Scientist: The target is thioredoxin from Bacteroidia: MLYTNLNHIESAEEYARILNENENVTIICGRMGPLCIPVYRIAEELEQKYSHVKIYDMEYDNPESYFFHALPEVQNLMEIPFTIYYKNGEVVKATAGLQTKNQIIAILDKEFAAPVNA

The starting minibinder is: SLLSGPINSPRLYRVLLLMARFGGDAPSKAEFAAMSDEEQRRAMLRVMRESKERYEERERRERGQ

Co-folded model of the target and the binder:
């Protein structure tokens, strides 16, 4: 169980539903370790500013996380957390390990441009 | 019931392919696009079930060896 304020994914069915229902999704897969916790805290802060992006976490050791093992984008990643960015049901970016707030912001802005206020 | 909201067929197909990587039989893009909403829901549920079963079977074999 992850002790975060983020929404949690606990099953493969939830994963599929979330990706089907939302255009812009970020999933952080990890544990409650020192490399993961700062990324969760950054995501909690950014969730409030990026209302067009749905941000979830999922426990790395959850047996239902098998869909991460199938992604070629994570097979070469060396370190948790895995932070996976999905647009329209496709992986558009994946990172491993500790990330700074500015690194995450750059990815969100590039991949999930905010709706235009027109 | 699993996917009770409106269907975005191109997005659902991409999600189906993500879930099928462990061995569910995926329809072709053209076959899927020709399906009704209910047929698309059933295909997604079938692929998810098959992929989960294949993953679990593989894990049992690898852990038992």
């Amino acid at each position: 169980m992850l002790y975060t304020n983020l929404n949690h994914i606990e099953s493969a069915e939830e994963y599929a539903r979330i990706l089907n229902e939302n255009e812009n999704v970020t999933i952080i897969c990890g544990r409650m370790g020192p490399l993961c916790i700062p990324v969760y805290r950054i995501a909690e802060e950014l969730e409030q500013k990026y209302s067009h992006v749905k941000i979830y976490d999922m426990e790395y050791d959850n047996p239902e996380s098998y869909f991460f093992h199938a992604l070629p984008e994570v097979q070469n990643l060396m370190e948790i957390p895995f932070t996976i960015y999905y647009k329209n049901g496709e992986v558009v970016k994946a990172t491993a390990g500790l990330q700074t707030k500015n690194q995450i912001i750059a990815i969100l802005d590039k991949e999930f441009a905010a709706p235009v206020n027109a | 019931s699993l996917l009770s909201g409106p269907i975005n067929s191109p997005r659902l197909y991409r999600v189906l392919l993500l879930m099928a990587r462990f061995g569910g039989d995926a329809p072709s893009k053209a076959e899927f696009a020709a399906m009704s909403d209910e047929e698309q829901r059933r295909a997604m549920l079938r692929v998810m079930r098959e992929s989960k079963e294949r993953y679990e079977e593989r894990e049992r074999r690898e852990r038992g060896q």

Colleague: All structures and binding effects here are model predictions, with no assay behind them.

Scientist: The first candidate changes the binder's R14 to aspartate. How does R14D fare?

Colleague: It is computed to be unfavorable. R14, on the binder's first helix, forms a salt bridge with the target's E90, hydrogen bonds to the backbone of N88 and lies against G89. With aspartate, the model cannot place the binder reliably. A negative charge beside E90 is the likely problem, and the starting design remains the reference.

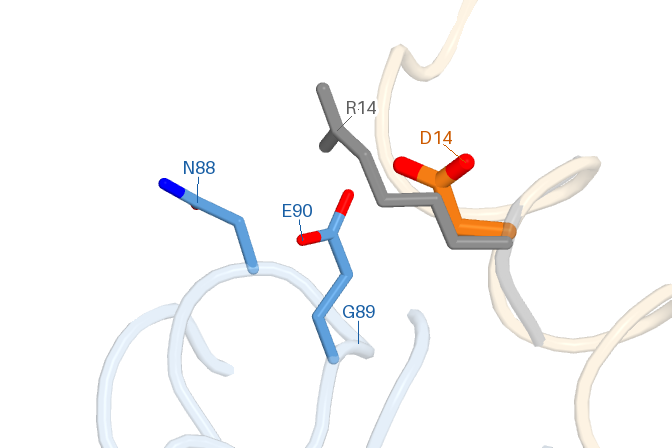
R14D is shown near the target's N88, G89 and E90, with the old side chain gray, the new one orange and target residues blue. Throughout, dashed lines are the polar contacts of just the one model drawn; only those that persist from model to model count as bonds in the text.

Scientist: What about S1D, at the binder's N terminus?

Colleague: The score is essentially unchanged. Neither serine nor aspartate keeps a consistent hold on the target, which probably explains the indifference. The binder's L2 picks up a contact with the target's R17, but the reference stays.

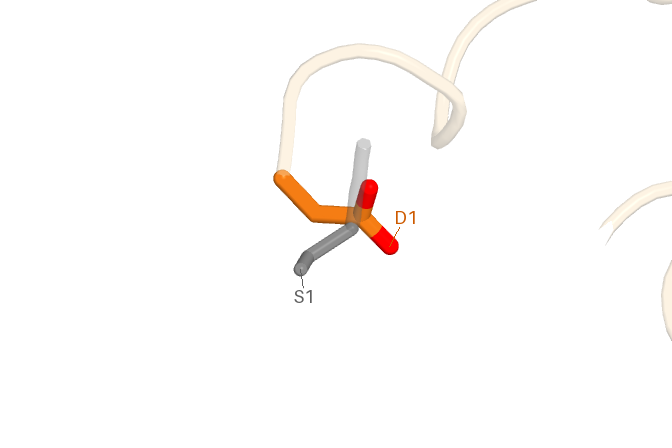
S1D is shown with the old binder laid onto the new pose and no target residue near enough to draw.

Scientist: And L3T+R14Y together?

Colleague: The calculation disfavors the pair. In the binder's opening loop, L3 rests on the target's R17 and N20, which threonine only grazes. Tyrosine at 14 still meets the target's G89 and E90 but loses the salt bridge and the bond to N88. Either loss could outweigh the contacts gained elsewhere.

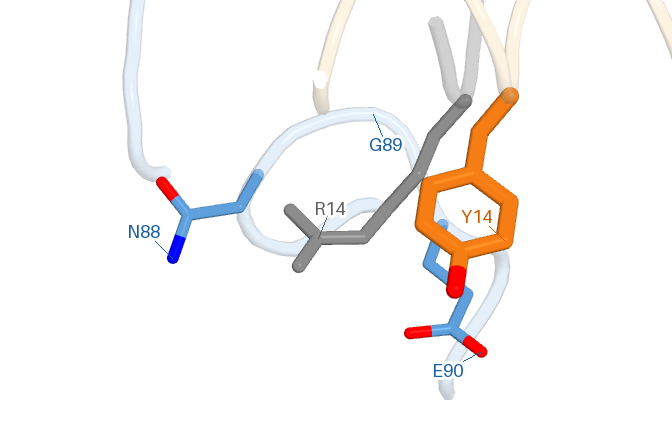
R14Y is shown with the target's N88, G89 and E90.

Scientist: R11K keeps a positive charge on the first helix. What happens?

Colleague: It is inferior by the score. The binder's R11 hydrogen bonds to the target's N88 and the backbone of N20, and also touches E23. Lysine keeps the N20 bond but loses the N88 bond and the E23 contact. Arginine's broad tip, with several hydrogen bond donors, seems to span this site in a way that charge alone cannot.

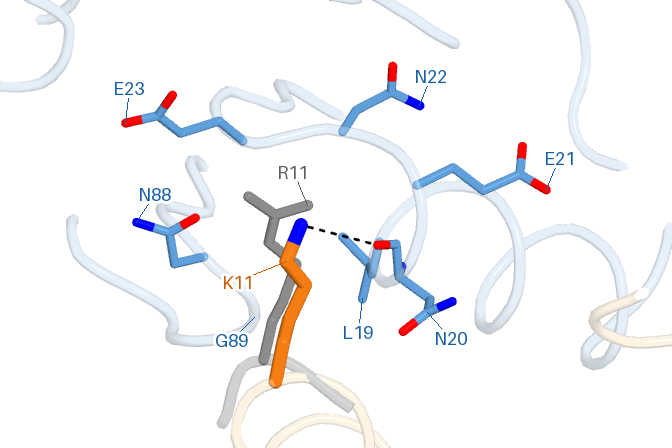
R11K is shown by the target's L19 through E23, N88 and G89.

Scientist: How does L2V+M19R come out?

Colleague: It is strongly disfavored, with no dependable binding mode predicted. The binder's L2 had touched the target's E13, and its M19, on the first helix, had nestled against the target's Y15 and F67. Forcing a charge onto that aromatic patch is a plausible cause, though the valine's share is unknown.

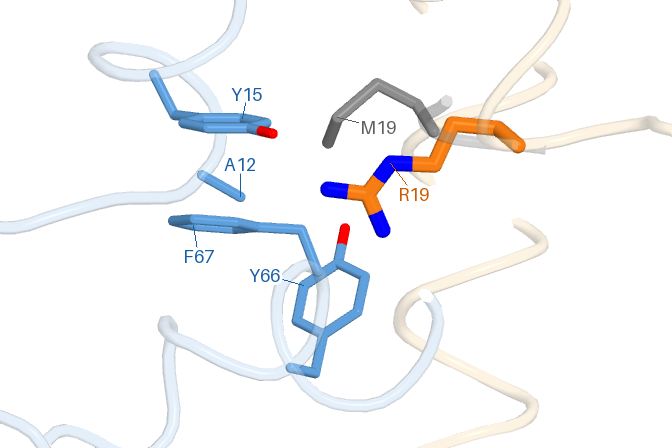
M19R is shown on the earlier design's pose, with the target's A12, Y15, Y66 and F67.

Scientist: Next is P6G+L12Q+L18F.

Colleague: That is computed to be unfavorable, and the binder's position becomes uncertain. In the reference, the loop residue P6 brushes the target's N20, while L12 and L18 on the first helix meet the target's N20 and Y86, respectively. Glycine may loosen the loop, or phenylalanine may crowd its site, but the effects cannot be separated.

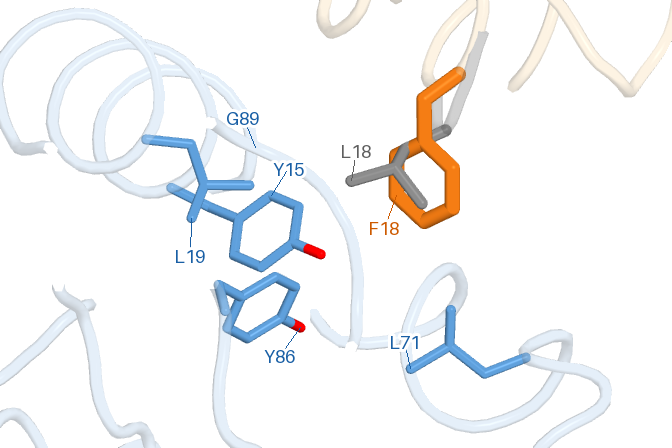
L18F is shown among the target's Y15, L19, L71, Y86 and G89.

Scientist: What does R11Q+L18M+R21E do?

Colleague: It is far inferior by the score, again without a trustworthy arrangement. The candidate replaces R11 with its hydrogen bonds, L18 against the target's Y86, and R21 against the target's P72. Trading two positive charges for a negative one may suit this acidic surface poorly, although no single change can be blamed.

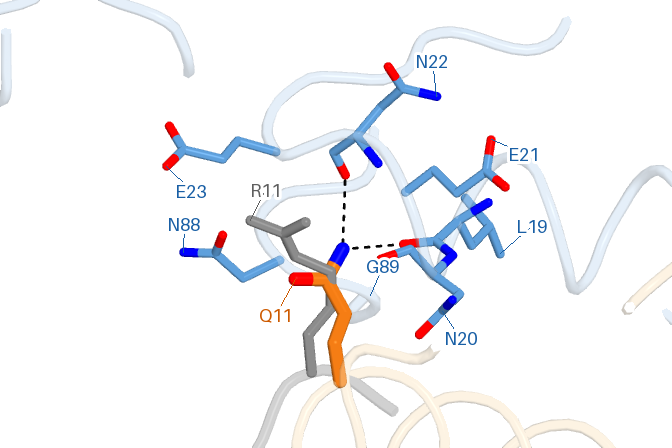
R11Q is shown beside the target's L19 through E23, N88 and G89.

Scientist: And M19F+F22Y, both on the first helix?

Colleague: The calculation favors this candidate, and it becomes the reference. Phenylalanine at 19 keeps methionine's contacts with the target's Y15 and F67 and adds Y66, while tyrosine at 22 sits on the target's A70 as phenylalanine did. A flat, nonpolar ring plausibly fits the aromatic cluster well, but the gain belongs to the pair.

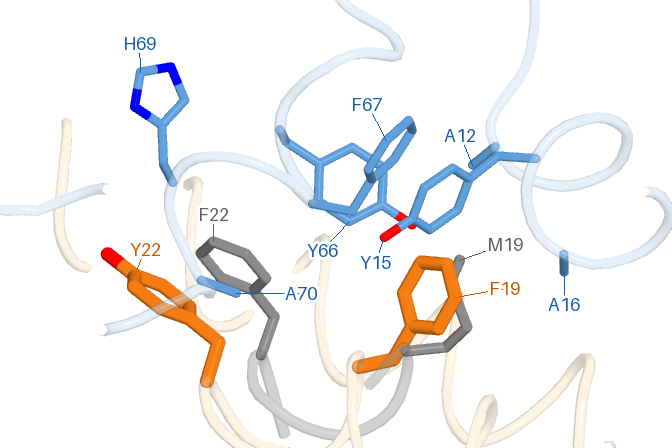
M19F and F22Y are shown with the target's A12, Y15, A16, Y66, F67, H69 and A70.

Scientist: From there, how does L3V+L12A+Y55F compare?

Colleague: It is inferior by the score. L3 has no stable contact in this reference, and valine adds little. Alanine at 12 trades leucine's packing against the target's N20 for a backbone hydrogen bond, while the binder's P6 loses its own bond to N20. On the third helix, phenylalanine at 55 keeps the target's Y66 but loses H69. These small losses may add up.

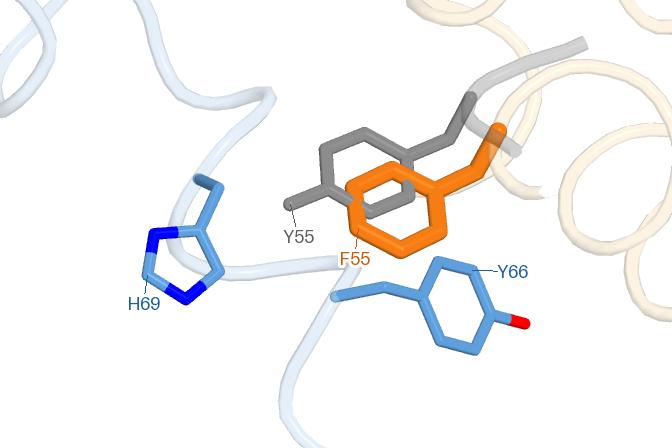
Y55F is shown with the target's Y66 and H69.

Scientist: What about L18N+Y55W?

Colleague: This pair is computed to be unfavorable. Asparagine at 18 hydrogen bonds to the backbone of the target's G89 but gives up leucine's packing on Y86, and the binder's R14 loses its salt bridge with E90. Tryptophan at 55 meets the target's Y66 but not H69. The new bond apparently does not repay those losses.

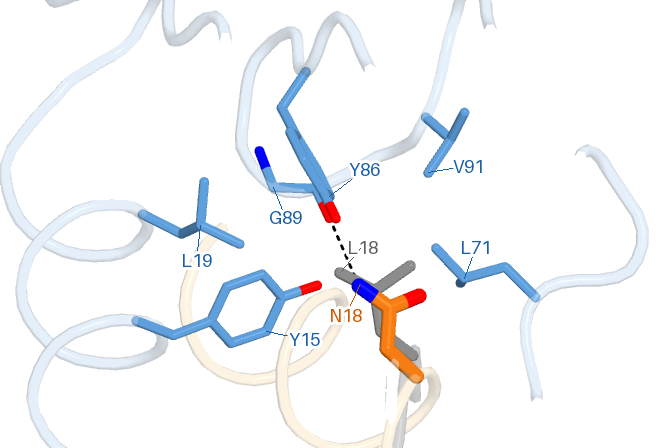
L18N is shown among the target's Y15, L19, L71, Y86, G89 and V91.

Scientist: And N8G alone, in the opening loop?

Colleague: The calculation disfavors it. The binder's N8 makes a backbone hydrogen bond to the target's N20, which disappears with glycine, although the binder's L12 gains one. Glycine has the same backbone groups, so its extra flexibility may be what lets the loop slip.

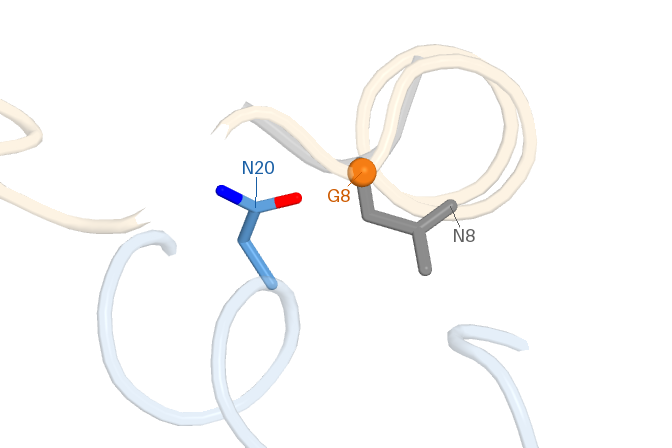
N8G is shown with the target's N20.

Scientist: How does S1L+R11W+Y22L do?

Colleague: It is computed to be very unfavorable. Tryptophan at 11 keeps much of arginine's footprint, including the hydrogen bond to the target's N88, but loses the L19 contact and the bond to N20's backbone, which the binder's S9 takes up. Leucine at 22 touches the target's Y66 and A70, and position 1 remains marginal. The contacts do not fully explain so large a drop.

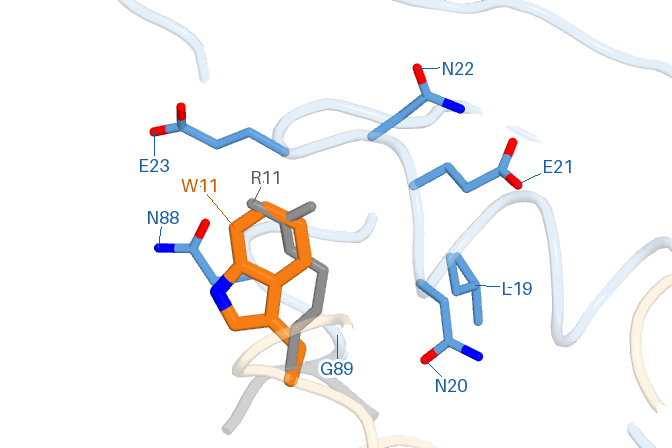
R11W is shown by the target's L19 through E23, N88 and G89.

Scientist: Then N8I+R14H+R21Q?

Colleague: By the score, it is inferior. Isoleucine at 8 loses the backbone bond to the target's N20, as does the binder's P6. Histidine at 14 and glutamine at 21 keep their packing but forfeit the salt bridges the arginines make in this reference, to the target's E90 and E73. Several polar links go at once, so the cause is unresolved.

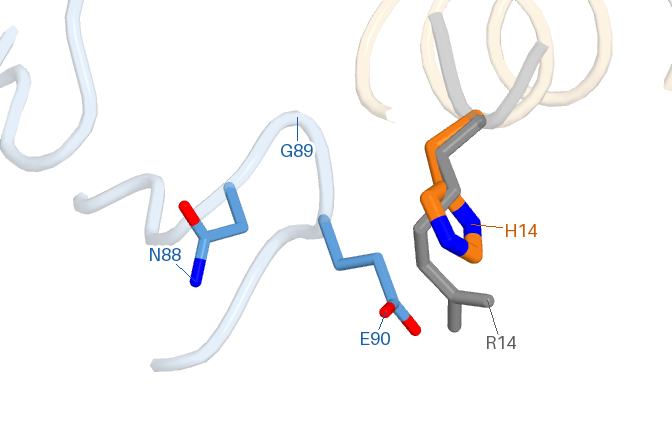
R14H is shown with the target's N88, G89 and E90.

Scientist: What does R14N do by itself?

Colleague: It is superior by the score and becomes the reference. Asparagine gives up the salt bridge but hydrogen bonds to the target's E90 and to the backbone of N88, a bond arginine no longer made in the preceding reference. The binder's L18 also gains the target's Y15. A compact, neutral donor seems to fit this turn, so positive charge is not required.

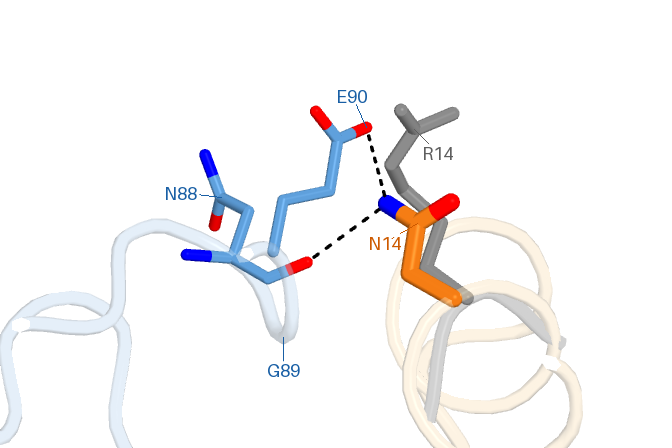
R14N is shown with the target's N88, G89 and E90.

Scientist: On that background, what about S9A+L18H+M48L?

Colleague: The combination is computed to be favorable and is carried forward as the reference. Where leucine at 18 only packed against the target's Y15 and Y86, histidine hydrogen bonds to Y15 and the backbone of G89 while contacting L71 and Y86. Position 9 stays off the target. On the third helix, leucine at 48 keeps the target's A12 and E13 but loses A16 and a backbone bond to Y66.

Elsewhere, the binder's Y22 gains a bond to Y66's backbone, and its N14 loses the one to E90. Histidine's mix of packing and polar bonds is an appealing explanation, but no candidate isolates it.

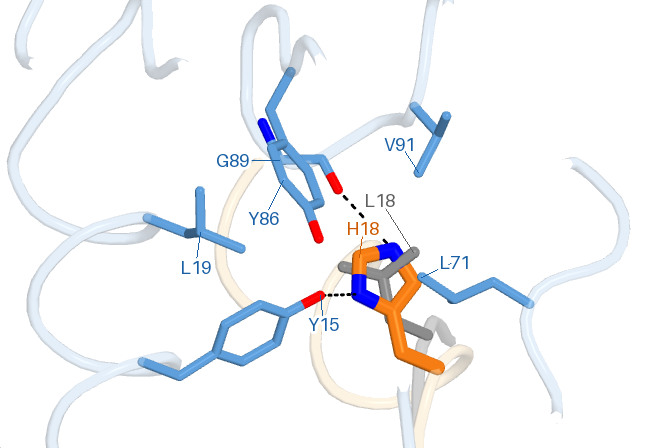
L18H is shown among the target's Y15, L19, L71, Y86, G89 and V91.

Scientist: N14D keeps almost the same shape. How does it compare?

Colleague: The calculation disfavors it heavily. Aspartate still touches the target's G89, but it cannot donate asparagine's hydrogen bond to the backbone of N88, and it brings a negative charge close to E90. With size nearly constant, the lost donor and the repulsion are the likely causes, consistent with R14D.

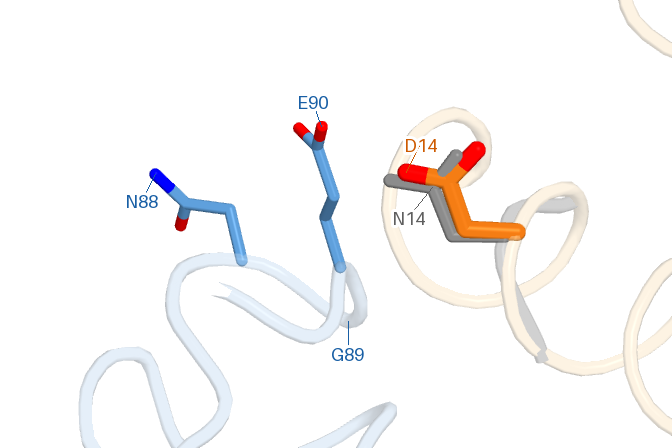
N14D is shown with the target's N88, G89 and E90.

Scientist: And R11L?

Colleague: It is much inferior by the score, and the model finds no convincing placement. The binder's R11 lies across the target's L19, N20, N22, E23 and N88, hydrogen bonding to N88 and the backbone of N20. Leucine is shorter and its side chain can make neither bond, which probably removes a main anchor.

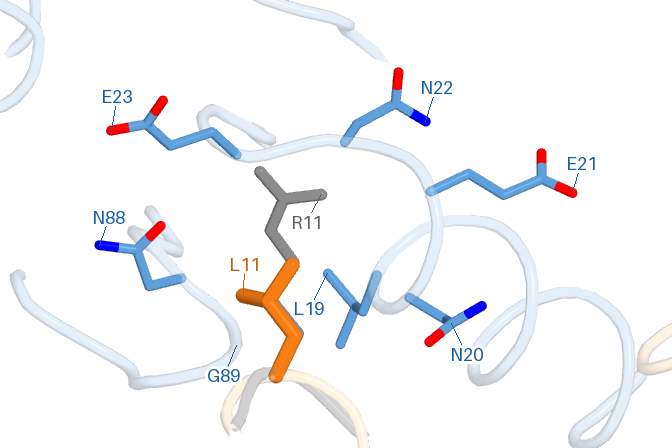
R11L is shown by the target's L19 through E23, N88 and G89.

Scientist: Which design is best overall?

Colleague: The one carrying S9A+R14N+L18H+M19F+F22Y+M48L, which is far superior to the start by the score and has a confidently predicted interface: SLLSGPINAPRLYNVLLHFARYGGDAPSKAEFAAMSDEEQRRAMLRVLRESKERYEERERRERGQ

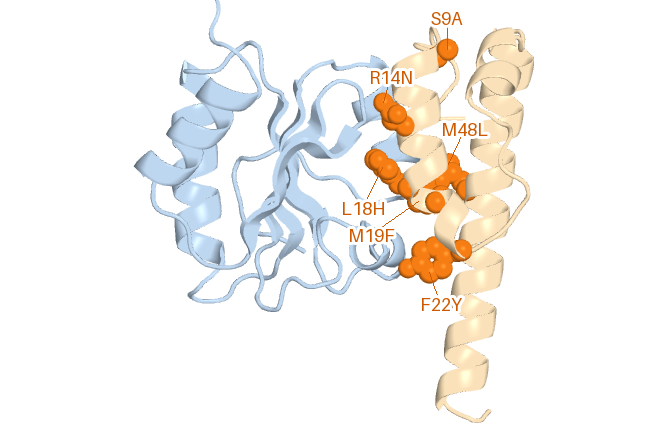
The whole final complex is shown with the target pale blue, the binder pale orange and the side chains that differ from the start as orange spheres.

Scientist: So what does this target want from a binder?

Colleague: The predictions favor a first helix with polar anchors followed by aromatic packing. Arginine at binder position 11 links the target's N20 and N88, and every candidate replacing it is disfavored. Position 14 does best with asparagine, a small neutral donor for the backbone of the target's N88. Histidine at 18, phenylalanine at 19 and tyrosine at 22 cover the target's Y15, Y66, F67, A70, L71 and Y86, though each arrived alongside other changes.

In support, the binder's opening loop holds the target's N20 through backbone bonds from P6 and N8. On the third helix, L48 meets the target's A12 and E13, K52 pairs with E64, and Y55 rests on Y66.

The clearest things to avoid, by the calculation, are a negative charge at binder position 14, substitutes for R11, even lysine, and glycine at 8. More tentatively, the predictions argue against putting a charge at 19, where the binder faces the target's aromatic patch.